The target is a nucleotidyl transferase AbiEii/AbiGii toxin family protein from Mycobacteriaceae, and the sequence shown may be one domain of it.

Target sequence: MFSRAHHVRIARVLEALDAEFLANSRCYFGGGTAIALQHGEYRESRDIDLLVSDGGGYAALRERVRGPEGFKALTKLPISTLRPVTADHYGIRAVLDVDGEPIKFEIIREARIELEEPGPGDSVGGVVTLTALDMACSKLLANSDPDFSAGYGLRAAS

Starting binder, an 82-residue minibinder: DIDRLARRFKRAWRRFIRNPSEEDFRDFLRTYREFKKELRDSGVSPREIFKIFSSLRRELRSTWRGFSGDFRRFRRFFRRFR

The predicted pose of the binder on its target:
Amino acid sequence: MFSRAHHVRIARVLEALDAEFLANSRCYFGGGTAIALQHGEYRESRDIDLLVSDGGGYAALRERVRGPEGFKALTKLPISTLRPVTADHYGIRAVLDVDGEPIKFEIIREARIELEEPGPGDSVGGVVTLTALDMACSKLLANSDPDFSAGYGLRAAS
Amino acid sequence: DIDRLARRFKRAWRRFIRNPSEEDFRDFLRTYREFKKELRDSGVSPREIFKIFSSLRRELRSTWRGFSGDFRRFRRFFRRFR
Repeated sequence: MFSRAHHVRIARVLEALDAEFLANSRCYFGGGTAIALQHGEYRESRDIDLLVSDGGGYAALRERVRGPEGFKALTKLPISTLRPVTADHYGIRAVLDVDGEPIKFEIIREARIELEEPGPGDSVGGVVTLTALDMACSKLLANSDPDFSAGYGLRAAS
Repeated sequence: DIDRLARRFKRAWRRFIRNPSEEDFRDFLRTYREFKKELRDSGVSPREIFKIFSSLRRELRSTWRGFSGDFRRFRRFFRRFR
């Protein structure tokens, strides 16, 4: 389906995720990778970012990864990890291994705004995505983070 | 109407950056939610939404890059953006 080698690897991860559990938790695939996969792979995007604004949904996700299976608790097909999954009040983070290529995976707890319910066309790779409005909104708020101005050597990309 | 709400949102951002406070942060979020609601209600296309937000993103980042104060004052407002 996808032409870029790394996007094929991303799609394998998306297929491996428990899409029903993610959707029931109101956890939606977003960020630059979701945009790239929905818009003709106009650039290579390397990370998987999901957002959840629902407190109960995030609590369910966090509880599930705290169990003995870690990241595998979010999957329906096997996927390897390079480091143990971590979870805190702000998000769940993992580094996945697909054919020797690391893929950063993050679920971000969005507490500032409530996400819109996705519509019929808001999906890619079998996983429900943010609406176009929320993709735009989340990019706007993320890039307002003051941390990118520290040190002169760090700048927020997309 | 979209333009007016965008200007109000940008003014709230500039006011918050100039002198960060809980009240100004809440006001910024309020104007942001109003702007988001207007975009949702107006039925503008996804392409137009991204066009509008690309422009806003550049303006907000420009305001932020012009900030010359102590960035530690903002940490409690943005910790959740990691």

Every structure and every binding outcome described here is computed, and none has been measured in a laboratory.

Q: L60 sits on the binder's helix 3 and packs against the target's L140. The starting design is the running best for now. I'd welcome your opinion on whether L60V pushes the predicted affinity of the binder up or down.

A: Up, by prediction, so V60 is carried forward. V60 still packs on the target's L140 and now also meets N143 and S144. The whole pose shifts, and binder residue R82 gains a salt bridge with the target's D145. Valine is smaller than leucine, which may let the helix settle differently, though the shift makes it hard to pin the gain on this one side chain.

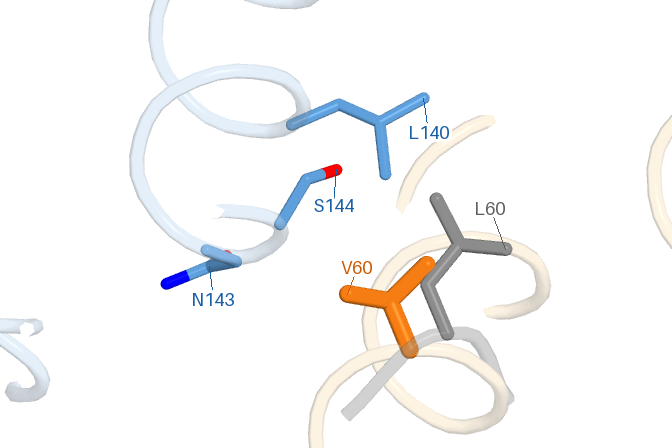
L60V in close-up, with the old side chain in gray, the new one in orange and the target's L140, N143 and S144 in blue. Only one of the repeated predictions is pictured each time, with dashes for its possible hydrogen bonds; the text follows the consensus of the predictions, so the two can differ.

Q: R75, on the binder's helix 4, forms a salt bridge with the target's D147. Could you please describe how the R75W variant is predicted to fare against the target compared with the running best?

A: It is expected to fare worse, and R75 stays. W75 packs on the target's D145 and P146, but the salt bridge is gone. Elsewhere, binder residues L56, R57 and V60 each lose a contact as the pose shifts. A likely reason is that tryptophan, being uncharged, cannot replace arginine's attraction to an acidic residue.

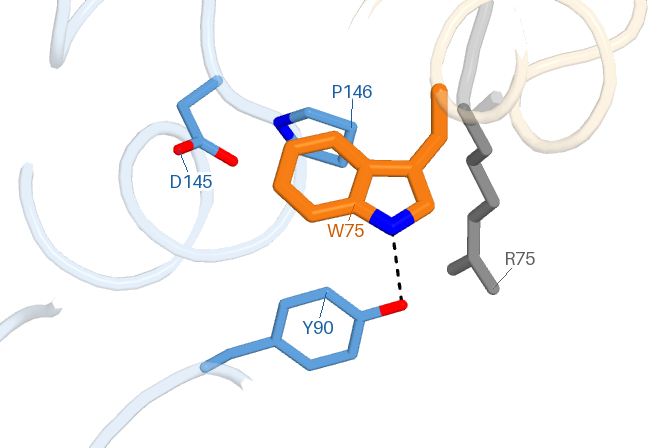
R75W in close-up, with the old binder laid onto the new pose and the target's Y90, D145 and P146 drawn.

Q: F78 lies in the loop near the binder's C-terminal end, where it packs on the target's S144, D145 and P146. I would like to ask, if you don't mind, whether F78I is bad news for the predicted binding of the binder.

A: Yes, very bad news in the modelling, and F78 is kept. The candidate has no reliably predicted placement on the target, so no new contacts can be read for I78. Isoleucine is greasy but lacks phenylalanine's flat aromatic ring, and that ring may be what this spot beside a proline needs.

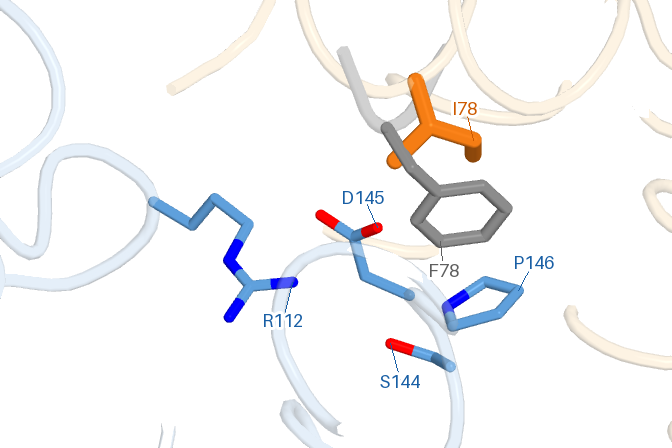
F78I in close-up, with the target's R112, S144, D145 and P146 drawn.

Q: This candidate joins two substitutions, R75W on helix 4 and R82L at the binder's C-terminal end. In the running best, R75 makes a salt bridge with the target's D147, and R82 makes one with D145. Tell me plainly whether the pair helps or harms the binder's predicted binding.

A: Harms, by a large margin, and neither substitution is kept. The model finds no trustworthy pose, so the new side chains cannot be assigned contacts. The pair removes two positive charges that faced two acidic target residues, a plausible cause. R75W alone is already predicted to be worse, but what R82L adds cannot be separated here.

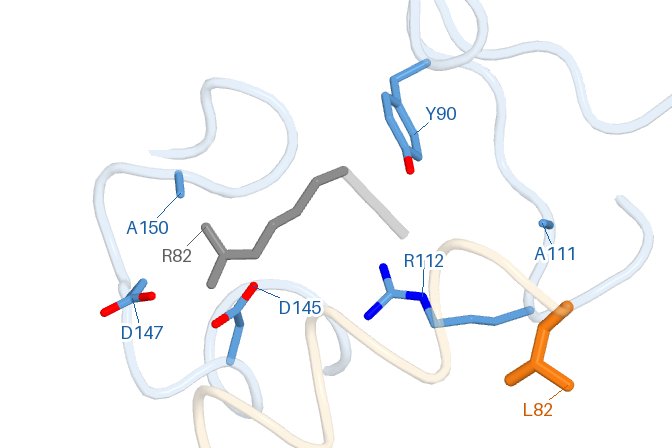
R82L in close-up, with the variant laid onto the earlier design's pose and the target's Y90, A111, R112, D145, D147 and A150 drawn.

Q: Two substitutions arrive together, F28Y on helix 2 and F50W on helix 3. F28 has only a marginal contact with the target's S144, while F50 packs on I35, M135 and A136. I'd welcome your opinion on whether they push the computed affinity up or down.

A: Up, according to the prediction, and both are carried forward. Y28 now hydrogen-bonds to the target's S144. W50 keeps its three neighbors and adds packing on K139. Tyrosine's hydroxyl gives it a polar group to offer a serine, which phenylalanine lacks, but with two changes made at once the gain cannot be credited to either.

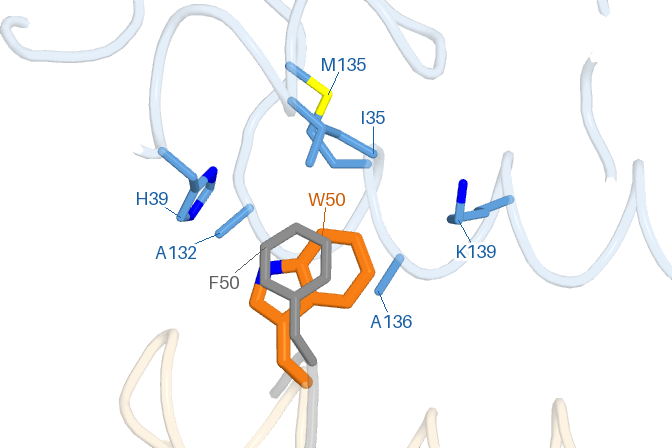
F50W in close-up, with the target's I35, H39, A132, M135, A136 and K139 drawn.

Q: R61, on the binder's helix 3, packs on the target's N143. Could you please describe how the R61K variant is predicted to fare compared with the running best?

A: It is expected to fare better, and K61 joins the running best. Its listed contact is the same as before, packing on the target's N143. Both side chains are long and positively charged, so the contacts do not explain the improvement.

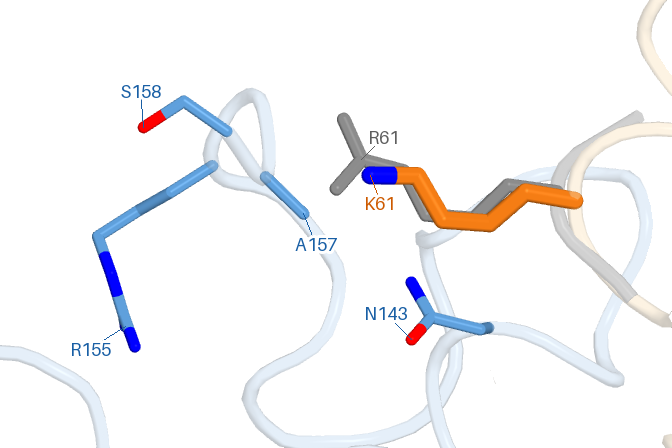
R61K in close-up, with the target's N143, R155, A157 and S158 drawn.

Q: R79 lies in the binder's C-terminal loop and makes only marginal contact with the target's Y90. May I ask whether R79K is bad news for the predicted binding?

A: No, neither good nor bad: the candidate is predicted to bind about equally well. The running best keeps R79. K79 has the same marginal contact with Y90, and the positive charge is retained, so little changes that could matter.

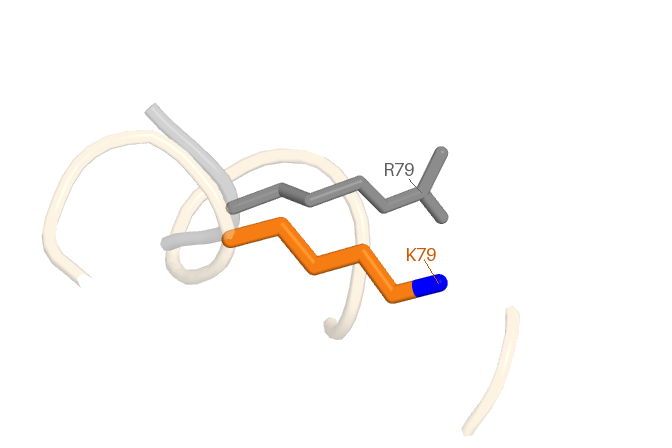
R79K in close-up, where no target residue is close enough to be drawn.

Q: Position 61 on helix 3 comes up again. K61 packs on the target's N143. Tell me plainly whether K61T helps or harms the binder's predicted binding.

A: Harms, so K61 stays. T61 still packs on the target's N143, so the contact itself does not account for the loss. Threonine is shorter and uncharged, which may cost something, yet charge cannot be the whole story, because arginine also ranks below lysine here.

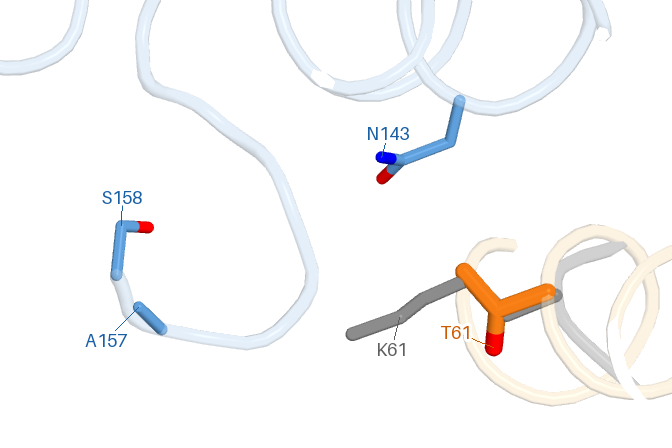
K61T in close-up, with the target's N143, A157 and S158 drawn.

Q: The pair R75W and R82L returns, now on a running best that also carries Y28, W50 and K61. R75 packs on the target's D147 and forms a salt bridge with it, while R82 bridges both D145 and D147. I'd welcome your opinion on whether the pair now pushes the predicted affinity up or down.

A: Down, and again by a lot, so both arginines remain. As before, the candidate has no dependable pose, and no contacts can be read for W75 or L82. The changed background does not rescue the pair. Losing both positive charges beside the target's aspartates remains the likeliest reason.

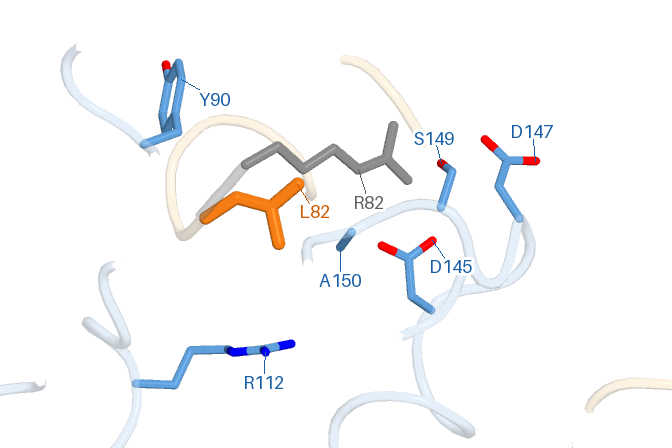
R82L in close-up, with the variant laid onto the earlier design's pose and the target's Y90, R112, D145, D147, S149 and A150 drawn.

Q: K36, on helix 2, is a busy residue. It hydrogen-bonds to the backbone of the target's E114, packs on E116, L133 and C137, and forms salt bridges with E116 and D134. How, is the K36R variant predicted to fare against the running best?

A: It is predicted to fare worse, and K36 is kept. R36 holds the hydrogen bond to E114's backbone and the salt bridge with D134, and it gains packing on the target's I113. It loses both its packing on E116 and its salt bridge there. The charge is unchanged, so arginine's bulkier head group may simply fit this crowded spot less well.

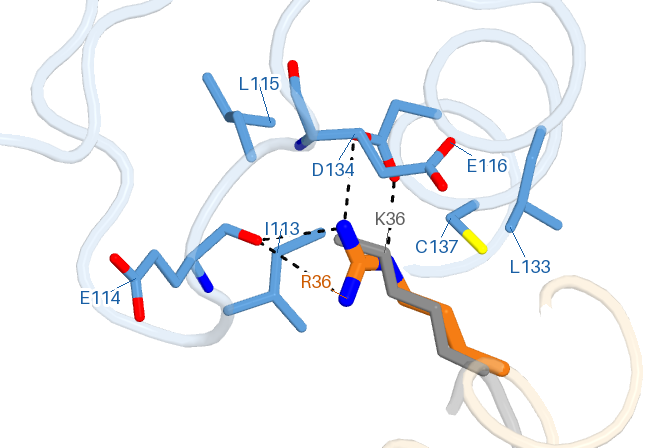
K36R in close-up, with the target's I113, E114, L115, E116, L133, D134 and C137 drawn.

Q: W13Y on helix 1 is combined with R82L at the C-terminal end. W13 packs on the target's S144, and R82 forms salt bridges with D145 and D147. Is this pair, if you don't mind my asking, bad news for the binder's predicted binding?

A: Yes, it's bad news, and neither substitution is kept. Y13 packs on the target's S144 and adds a hydrogen bond to its backbone, while L82 gives up the salt bridges and packs on Y90. Binder residue W64 loses its contacts with S144. The lost salt bridges may weigh on the result, but the two substitutions cannot be told apart here.

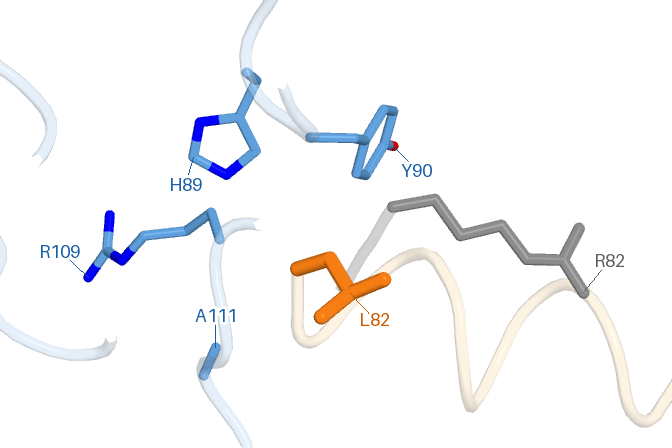
R82L in close-up, with the old binder laid onto the new pose and the target's H89, Y90, R109 and A111 drawn.

Q: W13, still in place on helix 1, packs on the target's S144. Tell me plainly whether W13L, made alone, helps or harms the predicted binding.

A: Harms, and severely, so W13 stays. L13 has no steady contact with the target. Binder residue R82 also loses its salt bridge with the target's D147. Leucine is much smaller than tryptophan and has no ring, so it probably cannot cover the same surface.

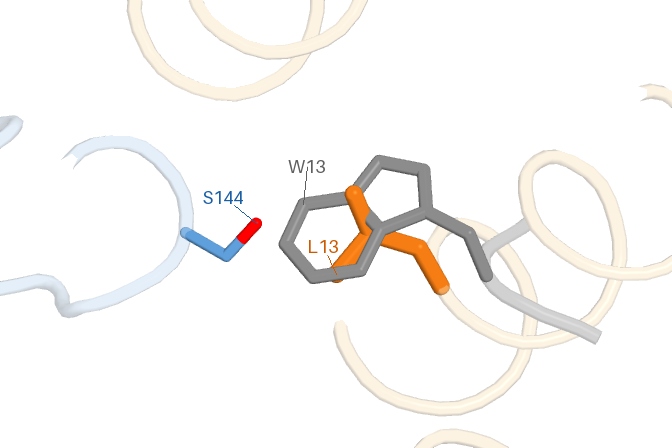
W13L in close-up, with the target's S144 drawn.

Q: F25Y on helix 2 is paired with R82L at the C-terminal end. F25 has no steady contact with the target, whereas R82 bridges D145 and D147. I'd welcome your opinion on whether this pair moves the computed affinity up or down.

A: Up, by prediction, and both Y25 and L82 are carried forward. Y25 hydrogen-bonds to the target's D145, and L82 packs on Y90. Binder residue W13 gains a hydrogen bond to the backbone of S144, although Y28 loses its own bond to that serine. Tyrosine's hydroxyl may partly make up for the lost charge near D145, but the pair is not separated.

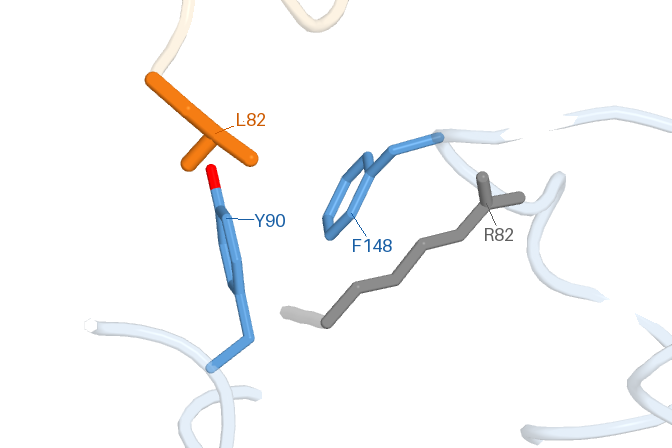
R82L in close-up, with the old binder laid onto the new pose and the target's Y90 and F148 drawn.

Q: W50, on helix 3, now packs on the target's K139. Could you please describe how the W50F variant, which restores the starting residue, is predicted to fare compared with the running best?

A: It is expected to fare better, and F50 is carried forward. F50 itself has no steady contact with the target, so the gain does not come from its own packing. Binder residue W64 picks up a hydrogen bond to the backbone of S144 and packs on D145, and F78 also packs on D145. The smaller ring may leave room for these neighbors to settle, though that is a guess.

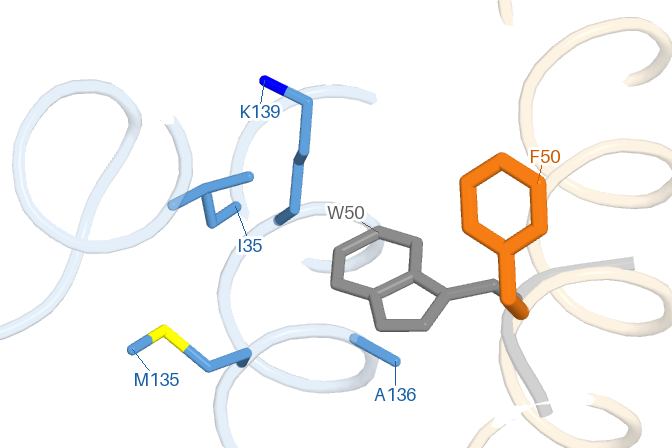
W50F in close-up, with the target's I35, M135, A136 and K139 drawn.

Q: R57G on helix 3 comes with F71H on helix 4. R57 packs on the target's K139 and L140, although its charge sits close to K139's like charge. F71 packs on P146, F148 and Y152. Would you say the pair is bad news for predicted binding?

A: Yes, very bad news, and both original residues stay. G57 has only slight contact with the target's L140 and N143, and H71 keeps P146 but loses F148 and Y152. Glycine has no side chain to pack with, and histidine is more polar than phenylalanine, so both changes may contribute. Their shares are unknown.

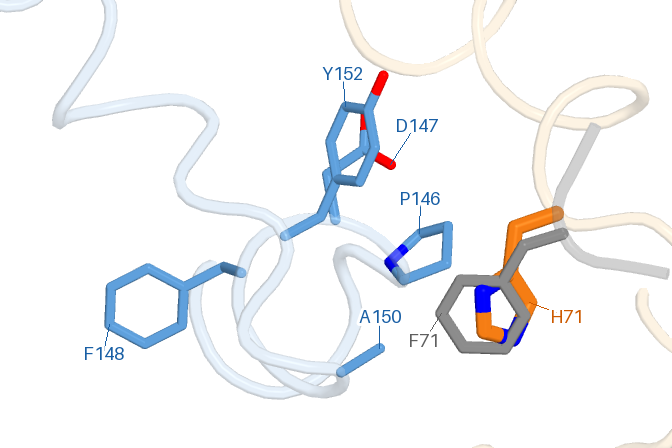
F71H in close-up, with the target's P146, D147, F148, A150 and Y152 drawn.

Q: F53, in the middle of helix 3, packs on the target's A136, C137 and L140. Tell me plainly whether F53I helps or harms the binder's predicted binding.

A: Harms, by a wide margin, and F53 is kept. I53 touches the same three target residues, but the pose shifts. Binder residues R57 and V60 lose their packing on L140, and W13 loses its hydrogen bond to the backbone of S144. Isoleucine has no aromatic ring and a different shape, which may be enough to unseat the helix.

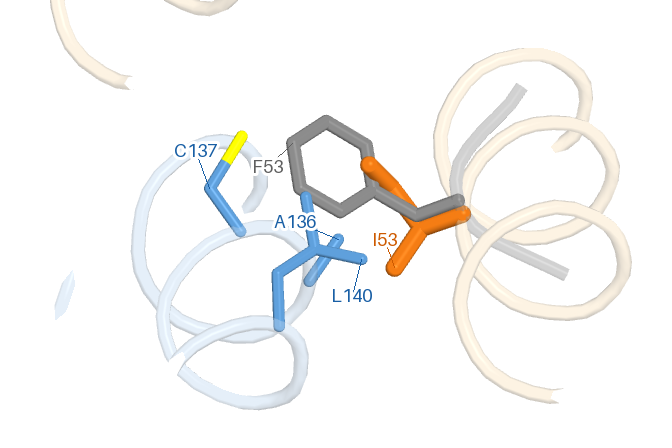
F53I in close-up, with the target's A136, C137 and L140 drawn.

Q: R33I on helix 2 is joined with R57K on helix 3. R33 hydrogen-bonds to the backbone of the target's R112, and R57 packs on K139 and L140. I'd welcome your opinion on whether the two push the predicted affinity up or down.

A: Down, and far down, so both arginines stay. I33 merely grazes the target's I113, and its hydrogen bond is lost because isoleucine's side chain cannot form one. K57 packs on N143 instead of K139 and L140, with its charge still close to K139's. The lost hydrogen bond is a likely factor, but the pair does not isolate it.

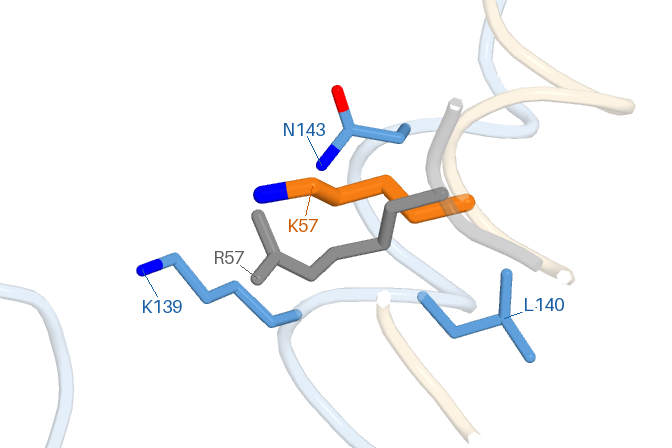
R57K in close-up, with the target's K139, L140 and N143 drawn.

Q: F9L on helix 1 is combined with F71Y on helix 4. F9 packs on the target's L140, and F71 packs on P146, F148 and Y152. How, is this candidate predicted to fare against the running best?

A: It is predicted to fare worse, and neither substitution is kept. L9 has no steady contact with the target, and Y71 packs only on P146. Binder residue W13 also loses its hydrogen bond to the backbone of S144. Swapping a ring for a smaller side chain and adding a polar hydroxyl may both weaken greasy packing, but the blame cannot be divided.

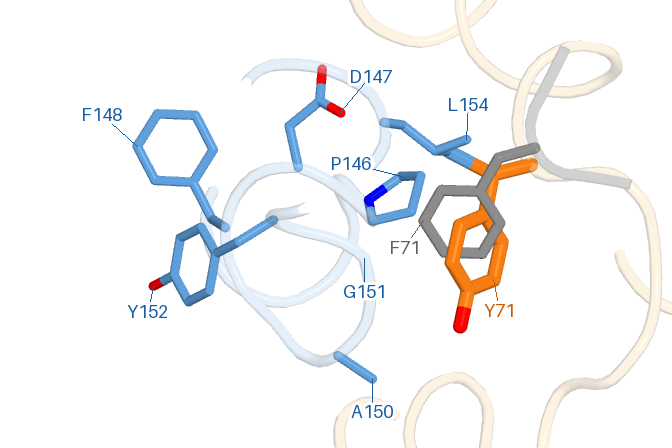
F71Y in close-up, with the target's P146, D147, F148, A150, G151, Y152 and L154 drawn.

Q: Which design ends up as the overall best?

A: It is the one carrying F25Y, F28Y, L60V, R61K and R82L, with F at position 50 as in the start. It is predicted to bind far better than the starting design.

Final binder: DIDRLARRFKRAWRRFIRNPSEEDYRDYLRTYREFKKELRDSGVSPREIFKIFSSLRREVKSTWRGFSGDFRRFRRFFRRFL

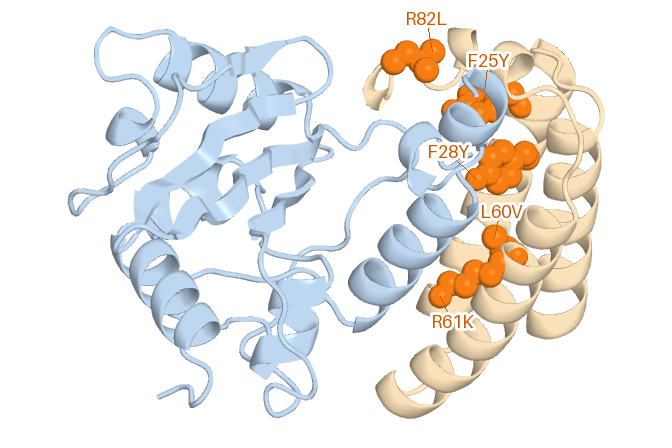
The whole final complex, with the target in pale blue, the binder in pale orange and the side chains that differ from the start shown as orange spheres.

Q: What, then, does this target want from a binder?

A: The predictions favor aromatic side chains around the target's L140, S144 and P146. F53 and F78 are each far better than isoleucine, and W13 is far better than leucine. F9 and F71 also look worth keeping, though their substitutions were only tried in pairs. At position 60, the smaller V is favored over L.

On helix 2, the predictions favor side chains that answer the target's charges and exposed backbone. K36 reaches E114, E116 and D134, and even arginine is a poorer choice there. R40 pairs with E116 in the final model, while R33 holds the backbone of R112. Replacing R33 is risky on present evidence, though it was only tested alongside R57K.

Near D145 and D147, R75 is favored over tryptophan. R82L goes badly with R75W or W13Y but well with F25Y, so its value seems to depend on its partners. Y28 arrived with W50, and the later gain on returning to F50 hints that Y28 was the useful half, without proving it. K61 is favored over both R and T for reasons the contacts do not show, while R79 and K79 are about equal.

What the predictions advise against is trading a ring for a small aliphatic side chain at the core positions, removing charge from R75, and judging a substitution by its own contacts alone. F53I keeps all of its contacts and still fares far worse, while W50F loses its contact and fares better.